# Nanobody mutants against enamine/imine deaminase

Target, enamine/imine deaminase: MSRTLSTENAPAAIGPYVQGVDLGSMIITSGQIPVDPKTGDVPEDVAAQARQSLENVKAIVESAGLKVGDIVKTTVFVKDLNDFATVNAAYEAFFTEHKATFPARSCVEVARLPKDVKIEIEAIAVRR

Starting nanobody, numbered sequentially like the target: QVQLVETGGGLVQAGGSLRLSCATSGFTFSKYLMGWYRQAPGKERELVASITRSGKTKYADSVKGRFTISRDNAKNTISLEMNSLKPDDTAVYYCNIEDVYGGPYGNWGQGTQVTVSS

Backbone model:
């Protein structure tokens, strides 16, 4: 059985997609671009974008009753791999602040992201 | 059910001004990004202006400095003030919810015709 995840603490899904899916033993989030769910704004700075994308992922994971520490996989899409060190620092700080182990990760450069943002992050979490 | 009703179009001389309005219903207006789009005959529909929940705006290069988008969350409306109109601005104008990944929600209103004569 699967359930659609929906929270006001992440950007609303208005198109043909959901914020995430809860499969029972695991949840999968949609890719999160760094839109602030309260304002609709995107920060200019890539570190702030990385943080906002992770906060959006966190909100979806928490809407399923899980926590950041339950995230086991992330995929990080970046516009420019020259930003990797900055993205990586923000990413590390995020998981460390939550006292979470680091998930498995893919990181790739892409030709273009929605709204021409610099980063998009999706996640898989597991329920114990 | 999302409803979008555009008004304020008409025929105007080049250099003139128009103010478009969009009345919305069927959703919690203040929660969404909104945009104005236009479609000229034989062309693709294009985003003209957008506005976030906080009021930050973006404009297509072709209208920047001439058009102003605004929103009124109390009345569930958005507006487009169009100044210094050019014949190339001739199109049917539509409002819509803007998805966070870009692009409009899939349901459109009737639109309002703007015709700019030289």
């Amino acid at each position: 059985m699967s359930r659609t995840l929906s929270t006001e603490n992440a950007p609303a899904a208005i198109g043909p997609y959901v914020q995430g899916v809860d499969l029972g033993s695991m949840i999968i989030t949609s890719g999160q671009i760094p839109v602030d769910p309260k304002t609709g704004d995107v920060p200019e700075d890539v570190a702030a974008q990385a943080r906002q994308s992770l906060e959006n992922v966190k909100a979806i994971v928490e809407s399923a009753g899980l926590k950041v520490g339950d995230i086991v996989k992330t995929t990080v899409f970046v516009k420019d791999l020259n930003d990797f060190a900055t993205v990586n620092a923000a990413y590390e700080a995020f998981f460390t602040e939550h006292k979470a182990t680091f998930p498995a990760r893919s990181c790739v450069e892409v030709a273009r992201l929605p709204k021409d943002v610099k980063i998009e992050i999706e996640a898989i979490a597991v329920r114990r | 059910q999302v409803q979008l009703v555009e008004t304020g179009g008409g025929l105007v001389q080049a250099g003139g001004s128009l103010r478009l309005s969009c009345a919305t219903s069927g959703f919690t207006f203040s929660k969404y990004l909104m945009g104005w789009y236009r479609q000229a005959p034989g062309k693709e529909r294009e985003l003209v202006a957008s506005i976030t929940r906080s009021g930050k705006t973006k404009y297509a290069d072709s209208v920047k400095g001439r058009f102003t988008i605004s929103r009124d969350n109390a009345k569930n409306t958005i507006s487009l003030e169009m100044n210094s109109l050019k014949p190339d601005d001739t199109a049917v104008y539509y409002c819509n919810i803007e998805d966070v990944y870009g692009g409009p929600y899939g349901n459109w209103g009737q639109g309002t015709q703007v015709t700019v004569s030289s």

All structures and binding outcomes here were computed, not measured.

## Y32D and Y101R

Following Y32D and Y101R, predicted binding was reduced. The binder's Tyr32 (CDR1) had rested against target Ile14, while its Tyr101 (CDR3) had contacted target Tyr17, Gly31, Ile33 and Pro114 and hydrogen-bonded to the Gly31 backbone. The mutant could not be placed reliably. Charged groups probably suited these largely nonpolar surfaces poorly, but neither swap could be blamed individually.

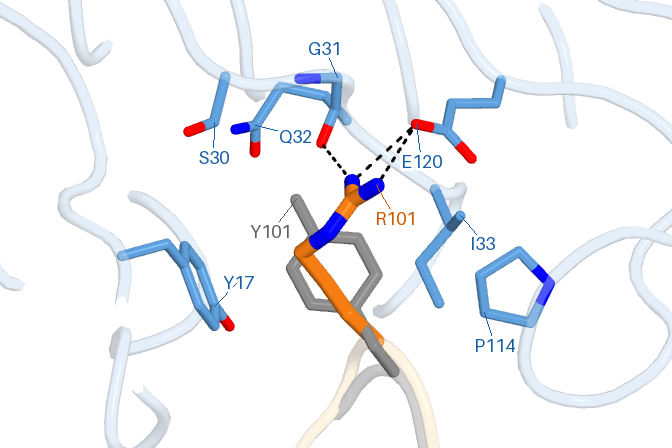
Y101R near target Tyr17, Gly31, Ile33 and Pro114, with the old side chain gray, the new one orange and target residues blue. Throughout, dashed lines are the polar contacts of just the one model drawn; the text follows the consensus of the predictions, so the two can differ.

## R53I

The sequence containing R53I was predicted to bind more tightly and became the current lead. In CDR2, Ile53 gave up the arginine's hydrogen bonds to the target's Pro37 and Lys38 backbone, but still touched Lys38 and Thr39 and kept the main-chain hydrogen bond to Thr39. Removing a flexible positive charge beside a lysine may have helped.

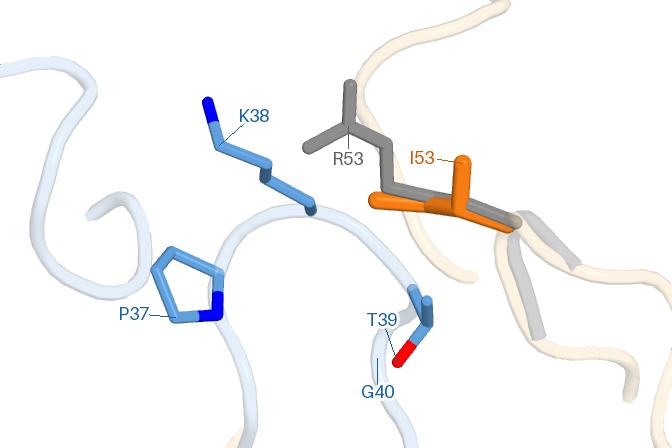
R53I beside target Pro37, Lys38, Thr39 and Gly40.

## S54G

S54G was expected to lower affinity relative to the current lead. Ser54 in CDR2 had lain against target Thr39, bonded to it backbone to backbone, and hydrogen-bonded to target Asp41. No dependable pose emerged with glycine, which lacked a hydroxyl to offer Asp41.

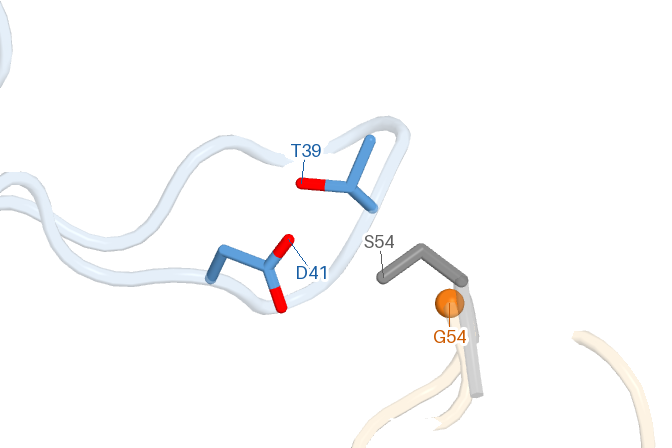
S54G beside target Thr39 and Asp41.

## S54E

S54E rendered the binder much less potent in the prediction, and its placement was uncertain. Glutamate would have put a longer, negative side chain near target Asp41, plausibly replacing the serine's hydrogen bond with repulsion.

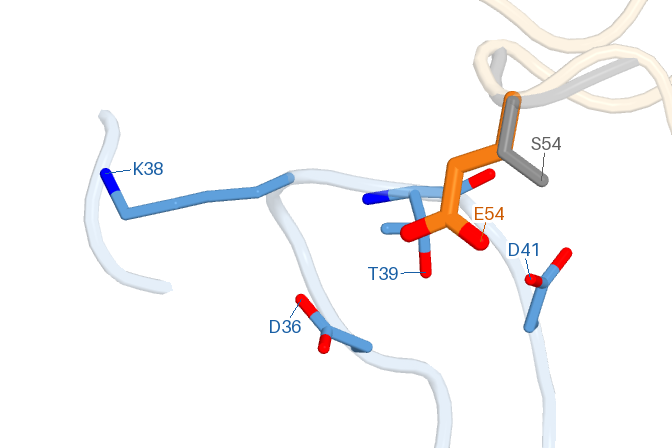
S54E laid onto the earlier design's pose, near target Asp36, Lys38, Thr39 and Asp41.

## S54T

Following S54T, predicted binding was sharply reduced, again without a trustworthy pose. Threonine retained a hydroxyl, so its extra methyl may have crowded target Thr39 or strained the binder's loop.

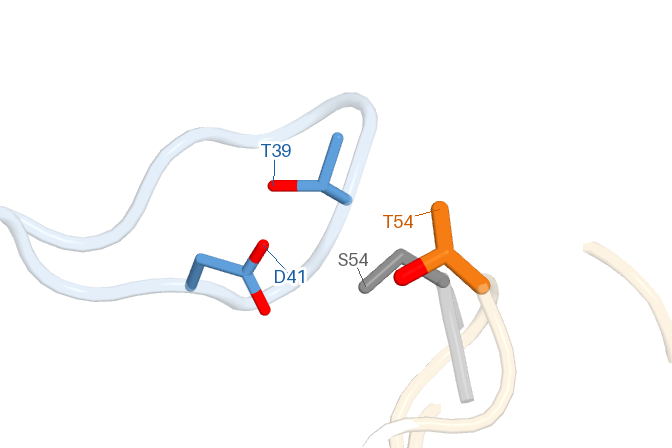
S54T beside target Thr39 and Asp41.

## T52S

The sequence containing T52S was predicted to bind far more loosely. Thr52 in CDR2 had sat against target Gly40 and hydrogen-bonded to Asp41 and the Thr39 backbone. The mutant's pose was unresolved, but since serine kept the hydroxyl, the missing methyl probably mattered for packing or loop shape.

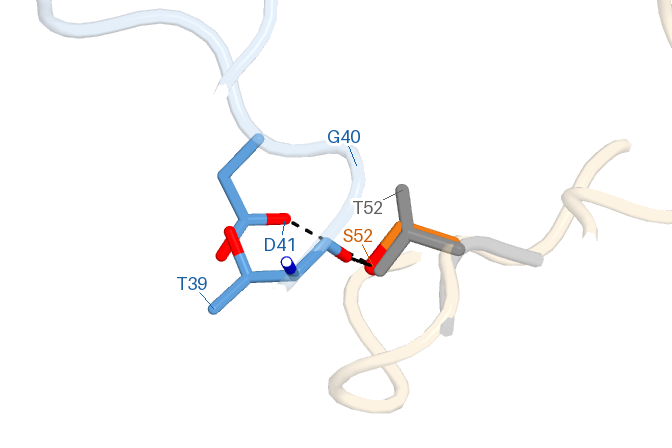
T52S beside target Thr39, Gly40 and Asp41.

## D99F

D99F was expected to lower affinity greatly. Asp99 in CDR3 had touched target Ile14 and Tyr17 and hydrogen-bonded to the latter. Phenylalanine could not make that bond and may have been too bulky, though no reliable model was available to show it.

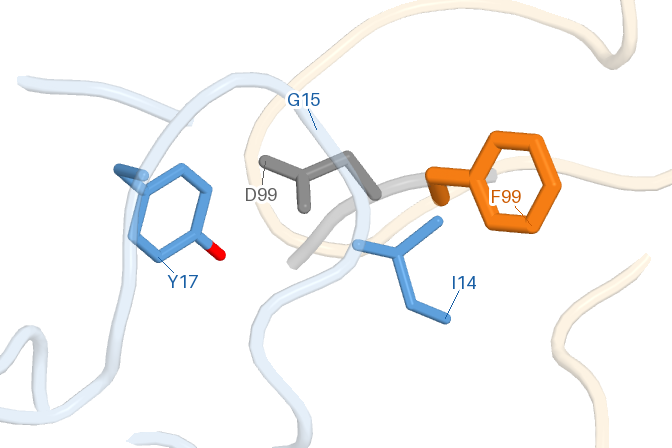
D99F near target Ile14, Gly15 and Tyr17.

## L33E and S54G

Together, L33E and S54G rendered the binder more potent in the prediction, and this mutant became the current lead. Leu33 in CDR1 had only grazed target Gly40 and Lys115, whereas Glu33 formed a salt bridge with Lys115, displacing the binder's Glu98 as its partner. Gly54 kept the backbone bond to target Thr39 but lost the bond to Asp41, and the binder's Tyr105 gained contact with target Ile14. Because S54G alone had been unfavorable, Glu33 probably drove the gain, though it was never tried separately.

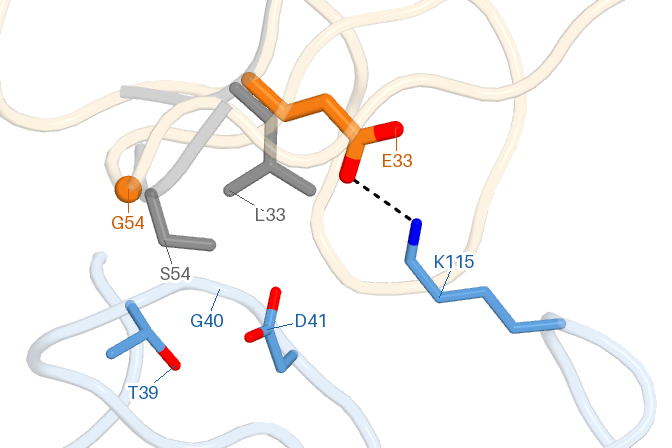
S54G and L33E with target Thr39, Gly40, Asp41 and Lys115.

## Y32F

Following Y32F, predicted binding was enhanced, and the swap was carried forward. In the current lead, Tyr32 had contacted target Ala12 and Ile14 and hydrogen-bonded to the Ala13 backbone. Phe32 lost that bond but lay against all three residues, suggesting that this nonpolar loop favored a plain ring.

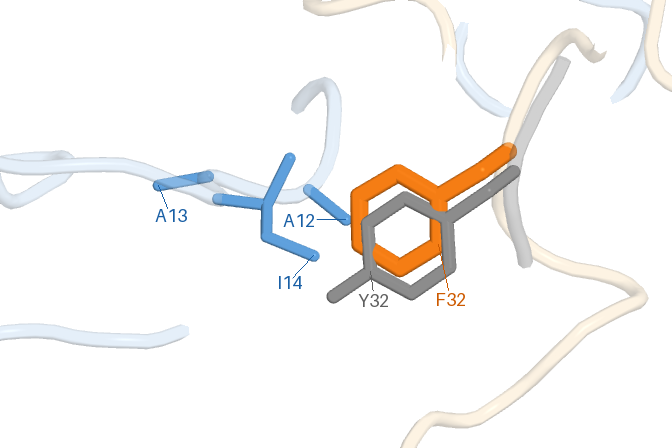
Y32F against target Ala12, Ala13 and Ile14.

## T52V

The sequence containing T52V was predicted to bind more tightly and became the current lead. By this stage the binder's Thr52 no longer hydrogen-bonded to the target and simply rested on its Gly40, as did Val52. The unchanged contact left the gain unexplained, but valine plausibly helped by shedding an unused hydroxyl while keeping the branched shape that serine lacked.

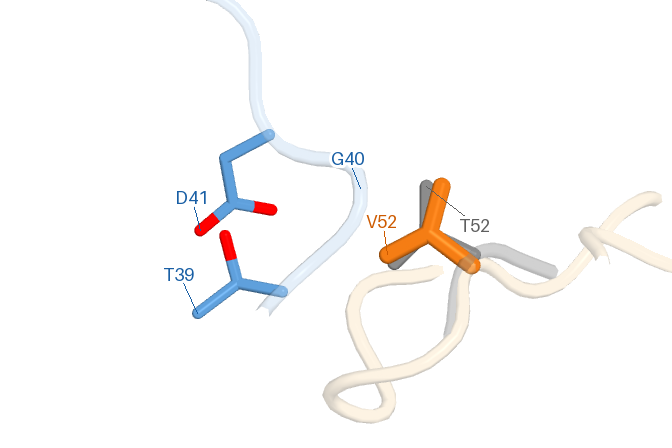
T52V beside target Thr39, Gly40 and Asp41.

## G102R

G102R was expected to lower affinity. Gly102 in CDR3 had just brushed target Lys115. Arg102 reached target Pro16, but the binder's Val100 lost contact with target Pro11. Adding a side chain may have shifted the loop out of its better fit.

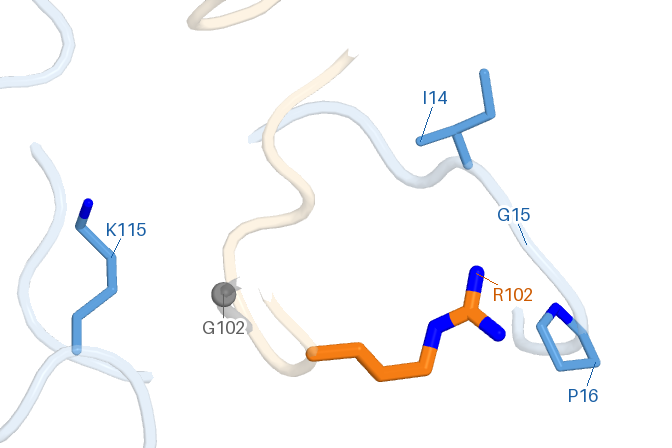
G102R near target Ile14, Gly15, Pro16 and Lys115.

## V100F

V100F rendered the binder less potent in the prediction. Val100 in CDR3 had nestled among target Pro11, Ile33 and Val35, and Phe100 no longer engaged Ile33. The binder's Asp99 gained contact with target Ile14, while its Tyr105 left target Gly15. The ring was probably too large to sit as valine had.

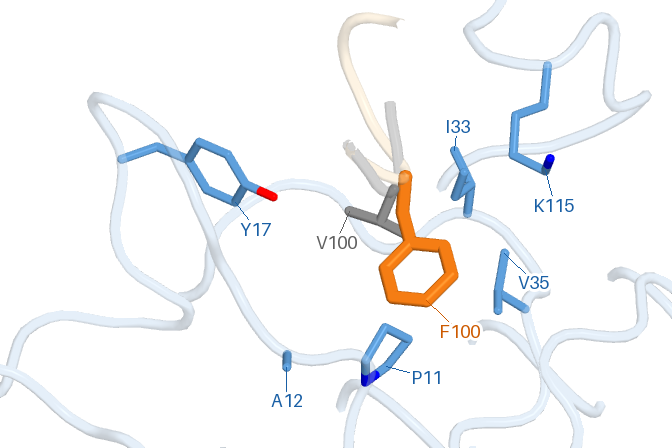
V100F near target Pro11, Ile33 and Val35.

## E33Y and G102E

Following E33Y and G102E, predicted binding was greatly reduced. Tyr33 lay against target Gly40 and Lys115 and hydrogen-bonded to the Gly40 backbone, while the Lys115 salt bridge reverted to the binder's Glu98. Glu102 touched target Pro16. The binder's Ile53 and Asp99 picked up target Gly40 and Ile14, respectively, but its Val100 and Tyr105 lost target Pro11 and Gly15. Losing Glu33 and disturbing CDR3 could both have contributed.

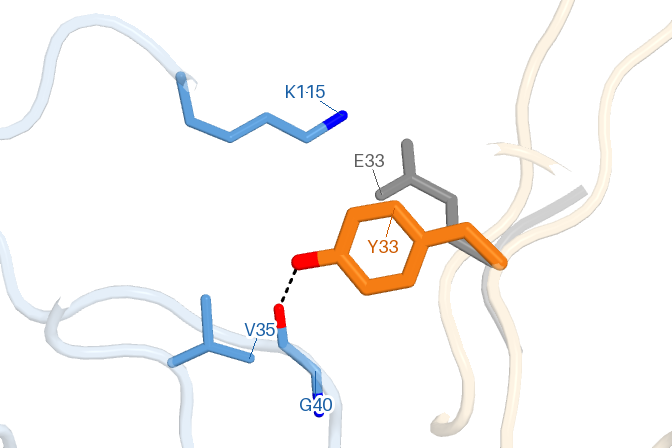
E33Y near target Val35, Gly40 and Lys115.

## V100D

The sequence containing V100D was predicted to bind more loosely. Asp100 only skimmed target Pro11, Ile33, Val35 and their neighbors, with no salt bridge to nearby Lys115, and the binder's Asp99 stopped packing against target Tyr17. This hydrophobic patch probably offered little compensation for stripping water from a carboxylate.

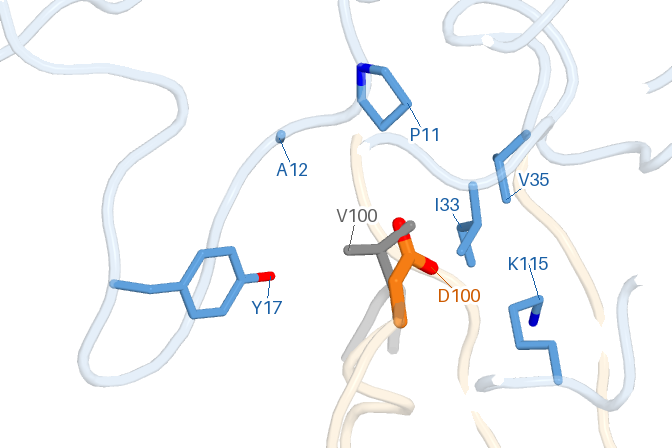
V100D near target Pro11, Ile33, Val35 and Lys115.

## I97M

I97M was expected to lower affinity markedly. Met97 in CDR3 touched target Ile14 as isoleucine had, and the binder's Asp99 gained contact there too. However, its Phe32 lost target Ala13 and its Tyr105 lost target Gly15. These modest changes did not fully explain the drop, although rigid, branched isoleucine may have supported the neighboring rings better.

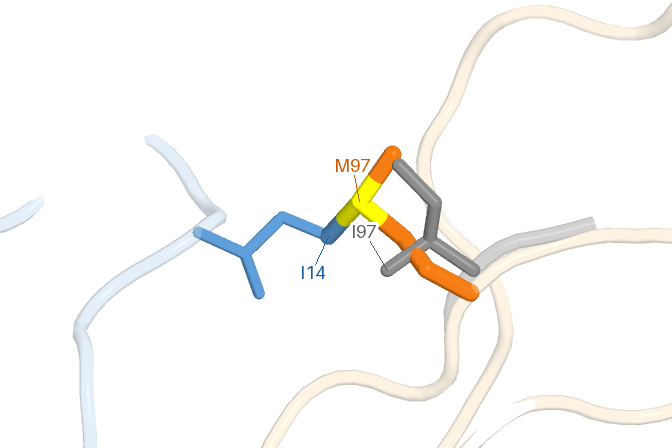
I97M against target Ile14.

## K31V

K31V rendered the binder neither clearly more nor less potent in the prediction, and it was not kept. In CDR1, Val31 exchanged the lysine's salt bridge with target Glu8 for contact with target Ala12. Either the two interactions were of similar value or neither mattered much.

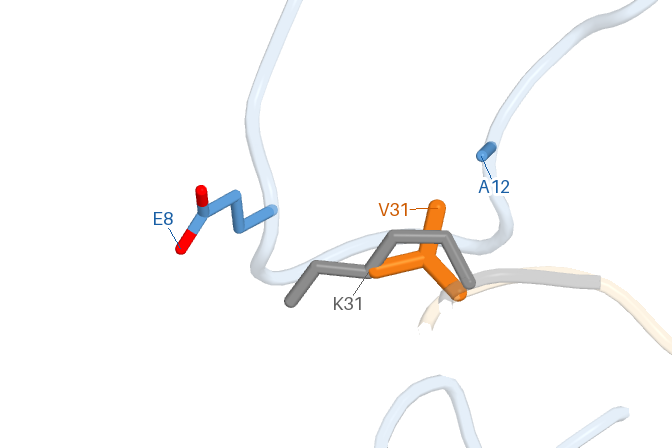
K31V near target Glu8 and Ala12.

## The best design

The best design carried Y32F, L33E, T52V, R53I and S54G. It was predicted to bind far better than the starting nanobody, with moderate confidence in the modelled interface.

Best design: QVQLVETGGGLVQAGGSLRLSCATSGFTFSKFEMGWYRQAPGKERELVASIVIGGKTKYADSVKGRFTISRDNAKNTISLEMNSLKPDDTAVYYCNIEDVYGGPYGNWGQGTQVTVSS

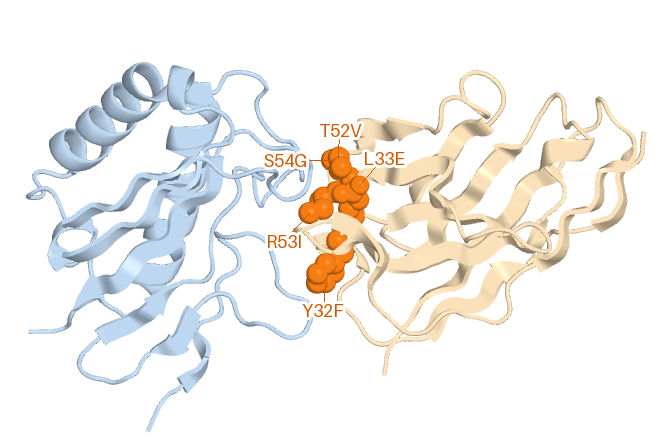
The whole final complex, with the target pale blue, the binder pale orange and side chains that differ from the start as orange spheres.

## What the predictions favored

Against the target's Ala12–Gly15 loop, the predictions favored nonpolar packing from the binder's Phe32, branched Ile97 and Tyr105. Deeper in the site, they favored compact, hydrophobic Val100 against target Pro11, Ile33 and Val35, and Asp99 hydrogen-bonded to target Tyr17. The binder's Tyr101 remained against target Tyr17, Ile33 and Pro114, bonded to the Gly31 backbone.

Target Lys115 appeared best served by glutamate at binder position 33, whereas the salt bridge to target Glu8 seemed replaceable. Along target Thr39 and Gly40, the predictions favored branched, nonpolar side chains at binder positions 52 and 53 and backbone hydrogen bonds from 53 and 54. Position 54 needed to stay small, with glycine favored only alongside Glu33.

The predictions argued against charges on the hydrophobic patches, bulky rings at binder positions 99 and 100, serine at 52, glutamate or threonine at 54, methionine at 97, and long, charged replacements for Gly102.